Mutating a minibinder against aspartate 1-decarboxylase

The target is aspartate 1-decarboxylase: MHLNMLKSKIHRATVVQADLNYVGSITIDRNLMDKANILEYEKVEIANINNGARFETYVIAGEAGSGIICLNGAAARCAQAGDKVIIMCYCSLTPEEASEHRPKVVFVNDDNSISNVTEYEKHGTIG

The starting minibinder is: GESPEEVQARVRREYLAVYDSLSRAQQVKMLRALRKEAVAALQAKGEEAERLFRRFLRKVAELMQ

The two are predicted to dock like this:
């Protein structure tokens, strides 16, 4: 039996571009991907805090340290530059693996620089 | 008459036009140097959004000289 478990999330990142002319994806600063243990082309679920949209796409690595969060293609219809998003990545674990699992949560500043990284989400944490 | 929300929407559209006018290398350079200014302008409303966006544009022009 395999369980679908939260692997990591990037909490309240700011969208800096939405581009309808590109193939559907989300481009994420490589530093954020590395801290969140997200590989290029992994599937992520995105919740837009500003408009409530929830959608899935895959990840393209962006320039490390740039603070880029860009929604491309059809995903760009679900957000505007300036919106805050939660980016969630999931993994498939056996119950035994799940018992040892601690998801990573990456908190970011308004400029998408890293504020804090934790191995679990505390109730009431704002970011 | 624009409402504060209408000004915000216009600033966001104008920001994207500026962003899209830059090459990929220039976009990275702008974000590394000015992403705080960009986010502040994108999230403000009304006269403050316009003021922050004009300051952002001046800094972009200076950066790209």

Every verdict on binding here, like every structure, comes from a prediction and not from a measurement.

1. With alanine in place of the binder's Arg35 and methionine in place of its Val39, affinity for the target will probably decrease, according to the prediction. Both sit on helix 2. In the parent, meaning the best design so far, Arg35 forms a salt bridge with target Asp111, hydrogen bonds to the backbone of Gly65 and Asp111, and lies against Ser66. Val39 rests on target Thr14 and Asp110. Alanine cannot supply those polar contacts, but the mutant has no reliable pose and either mutation could be responsible. The starting design remains the parent.

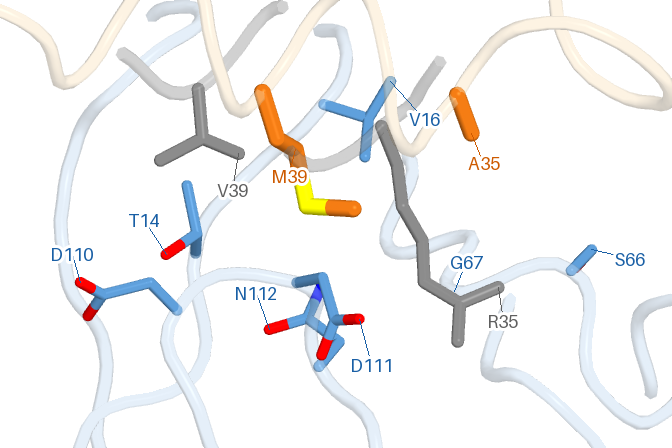
Alanine in place of Arg35 and methionine in place of Val39, with old side chains gray, new ones orange and target residues, including Thr14, Ser66, Asp110 and Asp111, blue. Each close-up shows one of several predicted models, with close polar atoms joined by dashes; the description keeps to bonds found in a majority of the models.

2. I'd call glutamate in place of Gln26 a predicted loser for binding the target. This helix 2 glutamine has no consistent contact with the target, yet the mutant cannot be placed with confidence. Added negative charge might be unwelcome near an acidic site, but the contacts don't explain the result. Gln26 stays.

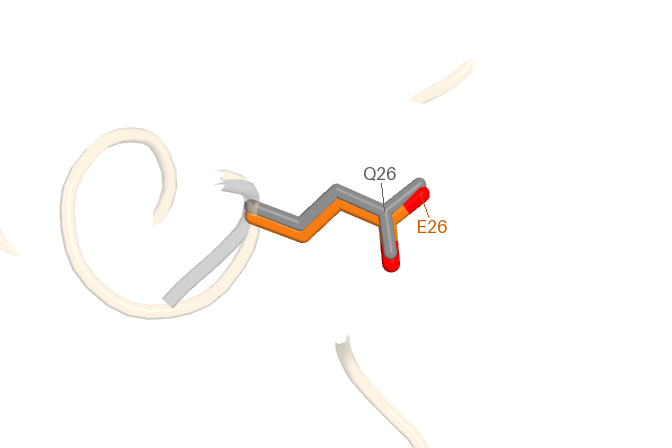
Glutamate in place of Gln26, with no target residue near enough to draw.

3. Isoleucine in place of Leu42, together with glutamate in place of Gln43, appears to impair predicted binding severely. On the parent's helix 2, Leu42 lies against target Ala81 and Gly82, and Gln43 hydrogen bonds to the Gly82 backbone. The mutant has no dependable pose. Isoleucine branches closer to the backbone and may fit less well, while glutamate brings a charge, but this round cannot separate the two. Both are dropped.

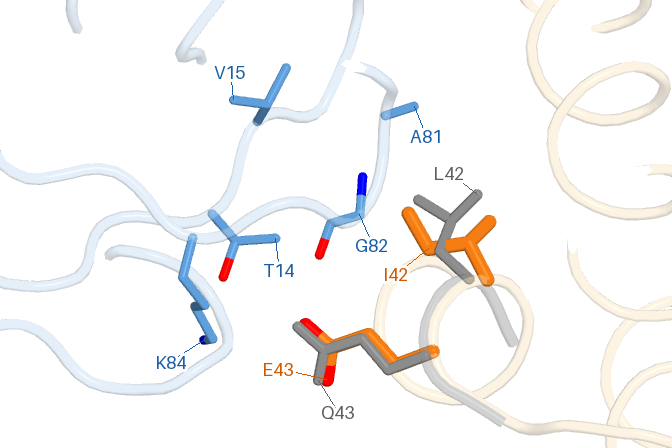
Isoleucine in place of Leu42 and glutamate in place of Gln43, overlaid on the parent's pose near target Thr14, Ala81, Gly82 and Lys84.

4. With methionine in place of Leu31 and glycine in place of Arg35, affinity is expected to fall sharply. Leu31, on helix 2, covers a hydrophobic patch formed by target Val16 and Ile68, and the mutant's placement is too uncertain to say whether methionine does the same. Glycine removes the arginine's salt bridge and hydrogen bonds, and it tends to destabilize helices. I suspect Arg35 matters, though here again it changes with a partner. The parent is unchanged.

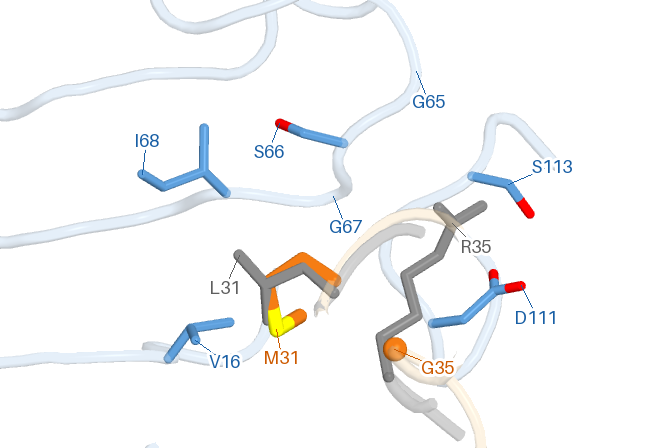
Methionine in place of Leu31 and glycine in place of Arg35, near target Val16, Gly65, Ser66, Ile68 and Asp111.

5. I'd call isoleucine in place of both Arg12 and Tyr15 a heavy loser for modelled binding. From helix 1, Arg12 makes a salt bridge with target Asp83, hydrogen bonds to the Ala81 backbone and touches Gly82. Tyr15 sits against target Val16 and Ala81 and hydrogen bonds to the Val16 backbone. Isoleucine is shorter than either and has no polar group, which may be why no convincing complex emerges. Neither mutation is kept.

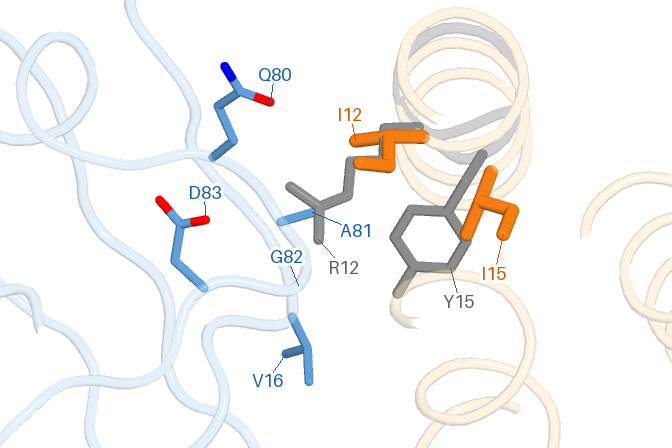
Isoleucine in place of Arg12 and Tyr15, overlaid on the parent's pose near target Val16, Ala81, Gly82 and Asp83.

6. Glutamate in place of Arg55 appears to have essentially no effect on predicted binding. The position is on helix 3, and neither side chain keeps up any contact with the target, which probably explains why even a charge reversal is tolerated. The parent keeps Arg55.

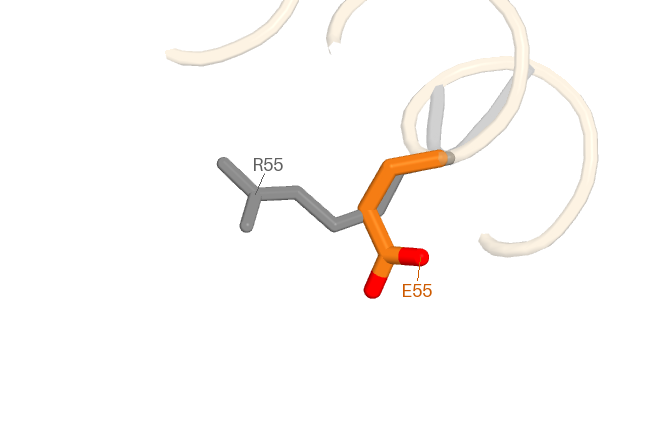
Glutamate in place of Arg55, with no target residue within drawing range.

7. With leucine in place of Val60, computed affinity decreases. Neither residue makes a lasting contact with the target from this helix 3 position. The differences show up on helix 1, where Leu16 loses touch with target Gln17 and Ala81, and Asp20 loses its hydrogen bond to Gln17. My inference is that the larger side chain shifts how the helices sit together, in a way this parent handles poorly. The mutation is set aside.

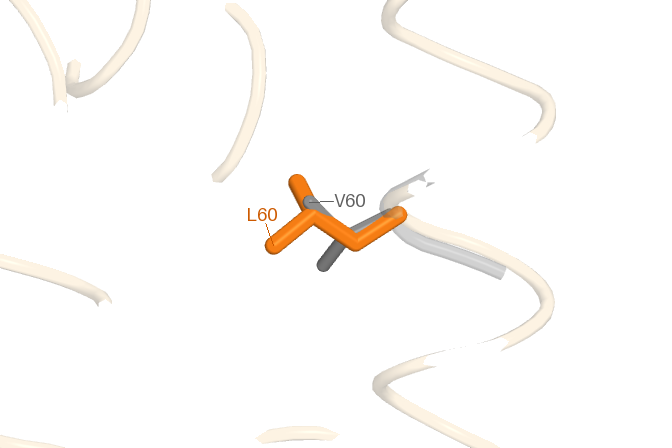
Leucine in place of Val60, with no target residue close enough to show.

8. I'd call isoleucine in place of Arg24 a big loser for predicted binding. Arg24, on helix 2, lies against target Tyr22 and hydrogen bonds to it, whereas the mutant finds no trustworthy pose. A short, branched hydrocarbon cannot make that bond and also removes a positive charge, and either loss could contribute. Arg24 is retained.

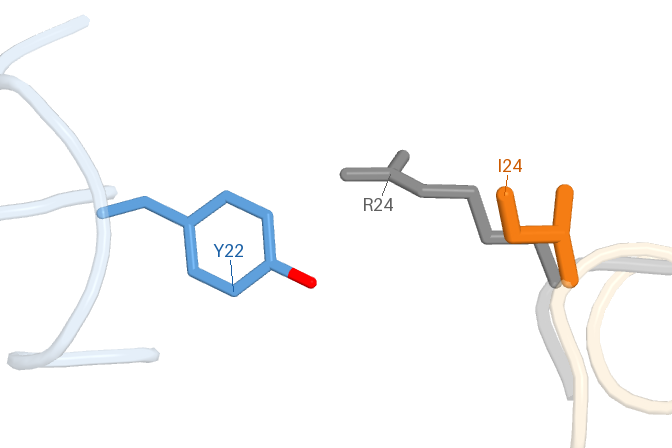
Isoleucine in place of Arg24, overlaid on the parent's pose beside target Tyr22.

9. Glycine in place of Arg24, combined with phenylalanine in place of Leu42, appears to impair modelled binding greatly. Glycine leaves no side chain to meet target Tyr22, and phenylalanine may be too bulky where leucine meets target Ala81 and Gly82. There is no reliable pose to check this against. Replacing Arg24 alone is already very costly, so the round says little about phenylalanine itself. Both are discarded.

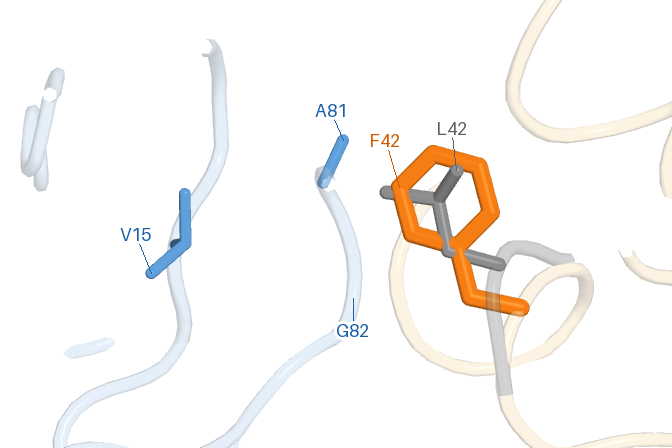
Phenylalanine in place of Leu42, overlaid on the parent's pose near target Val15, Ala81 and Gly82.

10. With phenylalanine in place of Gln43, affinity is predicted to drop steeply. The ring cannot reproduce glutamine's hydrogen bond to the backbone of target Gly82, but that need not be the cause, since a large, rigid group may simply not fit beside this strand. The mutant's placement is uncertain, and the parent stands.

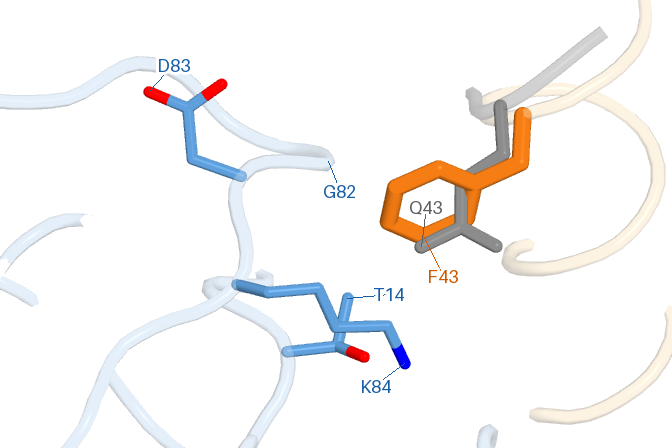
Phenylalanine in place of Gln43, overlaid on the parent's pose near target Thr14, Gly82, Asp83 and Lys84.

11. I'd call glutamine in place of Tyr15 a predicted loser by a wide margin. Glutamine can form hydrogen bonds, but it lacks tyrosine's reach toward the backbone of target Val16 and the broad ring that covers Val16 and Ala81. No well-defined complex results. This single mutation shows that the prediction depends on Tyr15 even with Arg12 intact, so the tyrosine stays.

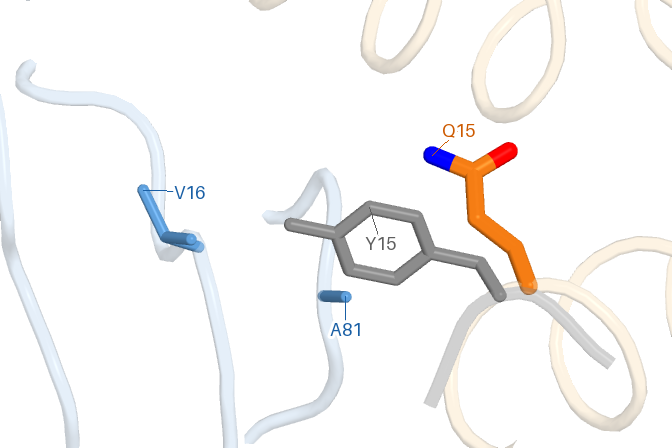
Glutamine in place of Tyr15, beside target Val16 and Ala81.

12. Tyrosine in place of Gln43 appears to impair computed binding badly. As with phenylalanine, an aromatic ring replaces the amide that bonds to target Gly82, and the binder cannot be positioned reliably. The added hydroxyl brings no rescue, which suggests a problem of size or shape. This mutation is dropped too.

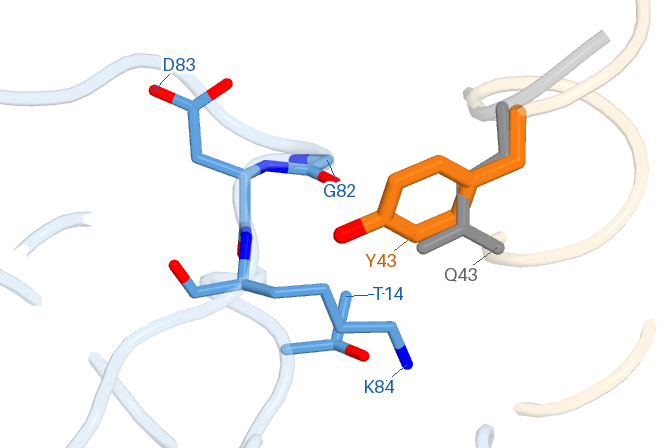
Tyrosine in place of Gln43, overlaid on the parent's pose near target Thr14, Gly82, Asp83 and Lys84.

13. With threonine in place of Leu16 and leucine in place of Gln43, affinity is expected to increase greatly. On helix 1, Thr16 only grazes target Gln17 and Ala81, which Leu16 rests against. Leu43 gives up the hydrogen bond to target Gly82 and settles against Lys84 and Asp110. Elsewhere, binder Val39 gains contact with target Asp111, and the hydrogen bond from binder Arg12 moves from the backbone of Ala81 to that of Gly82. Leucine plausibly fits against the hydrocarbon parts of Lys84 and Asp110 without a ring's bulk or glutamate's charge, but neither mutation is tested alone, so the credit goes to the pair. This design becomes the parent.

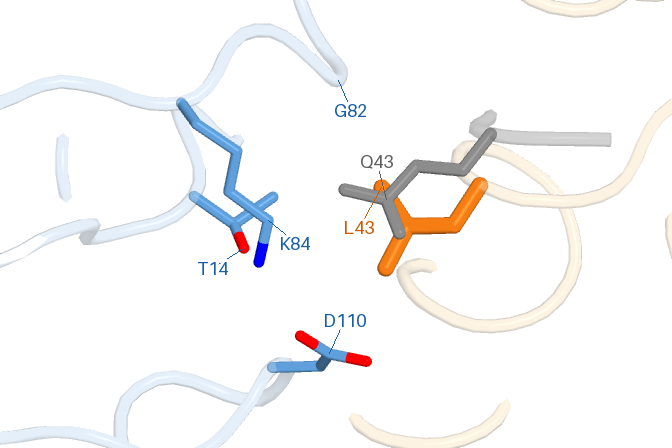
Leucine in place of Gln43, near target Thr14, Gly82, Lys84 and Asp110.

14. I'd call glutamate in place of Arg32 a major loser for predicted binding. Arg32, on helix 2, forms a salt bridge with target Glu63, hydrogen bonds to the Ala64 backbone and touches Ser66. Glutamate loses all of this and puts a negative charge beside Glu63, so repulsion is a likely contributor. The damage spreads: binder Asp20 loses its hydrogen bond to target Gln17, and binder Val28 and Arg35 no longer press against Glu63 and Asp111, respectively. The parent keeps Arg32.

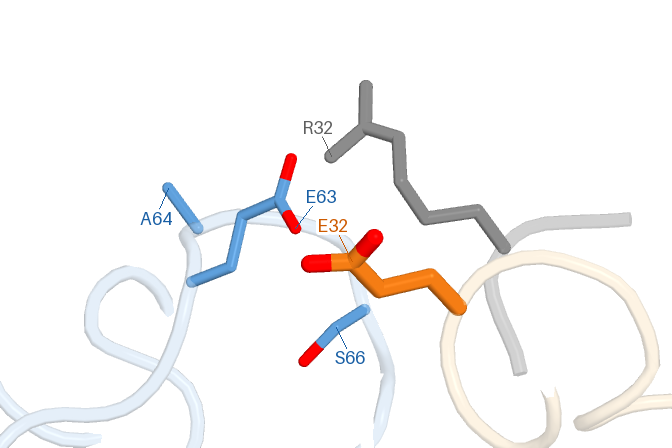
Glutamate in place of Arg32, near target Glu63, Ala64 and Ser66.

15. Leucine in place of Val60, now on the parent carrying Thr16 and Leu43, appears to improve predicted binding. Position 60 still has no persistent contact with the target, so the contacts don't account for the gain. In round 7 the same mutation disturbs Leu16, and perhaps the smaller threonine accommodates it better. Whatever the cause, a mutation's effect can reverse with its background. Leu60 joins the parent.

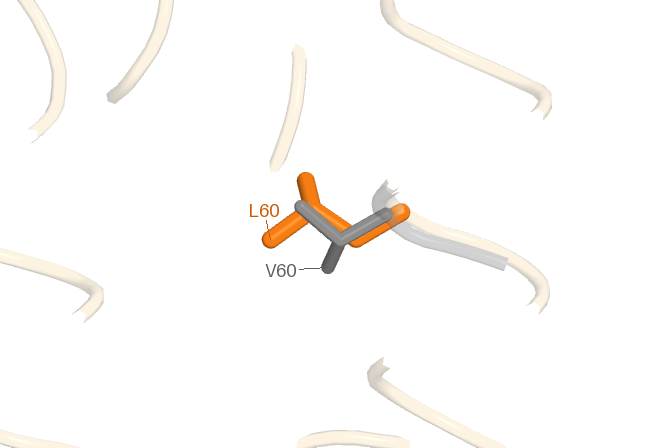
Leucine in place of Val60, with no target residue near enough to appear.

16. With serine in place of Asp20, affinity is predicted to increase. Asp20, on helix 1, hydrogen bonds to target Gln17 but sits close to the like charge of target Asp19. Serine keeps the hydrogen bond without the charge, which probably relieves a repulsion. Binder Leu43 also picks up a contact with target Gly82. Ser20 is carried forward.

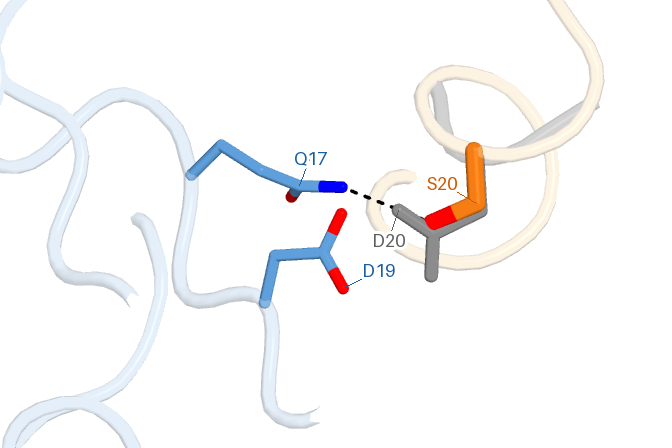
Serine in place of Asp20, beside target Gln17 and Asp19.

The best design overall carries Thr16, Ser20, Leu43 and Leu60, has a confidently modelled interface, and is predicted to bind far better than the start. Its sequence is: GESPEEVQARVRREYTAVYSSLSRAQQVKMLRALRKEAVAALLAKGEEAERLFRRFLRKLAELMQ

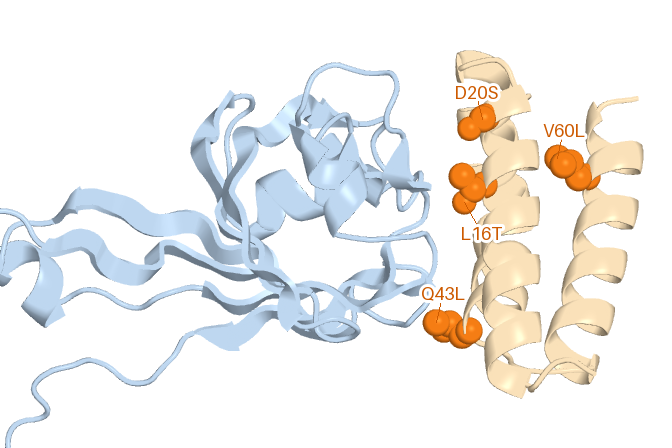
The whole final complex, with the target pale blue, the binder pale orange and the side chains that differ from the start as orange spheres.

On binder helix 1, the predictions favor tyrosine at 15, with its ring against target Ala81 and a hydrogen bond to the Val16 backbone. Small, neutral hydrogen bonders suit position 20, judging by serine beside target Gln17. The best design also keeps Arg12 paired with target Asp83 and has threonine at 16, though neither is tested alone.

On helix 2, they favor positive side chains facing the target's acidic loops: Arg32 at Glu63 most clearly, with Arg35 and the untested Lys36 at Asp111. Medium-sized aliphatic residues supply the packing, with Leu31 on target Val16 and Ile68, Val39 on Thr14 and Asp110, Leu42 on Ala81 and Gly82, and Leu43 on Gly82, Lys84 and Asp110. Arg24 seems worth keeping, although its contact with target Tyr22 is absent from the final interface. Away from the interface, leucine at 60 is favored only in the background with Thr16 and Leu43.

The predictions argue against acidic residues at binder positions 20 and 32, which face target carboxylates, and against glutamate at 26. They also disfavor aromatic rings at 43 and shorter replacements for Tyr15 or the interface arginines.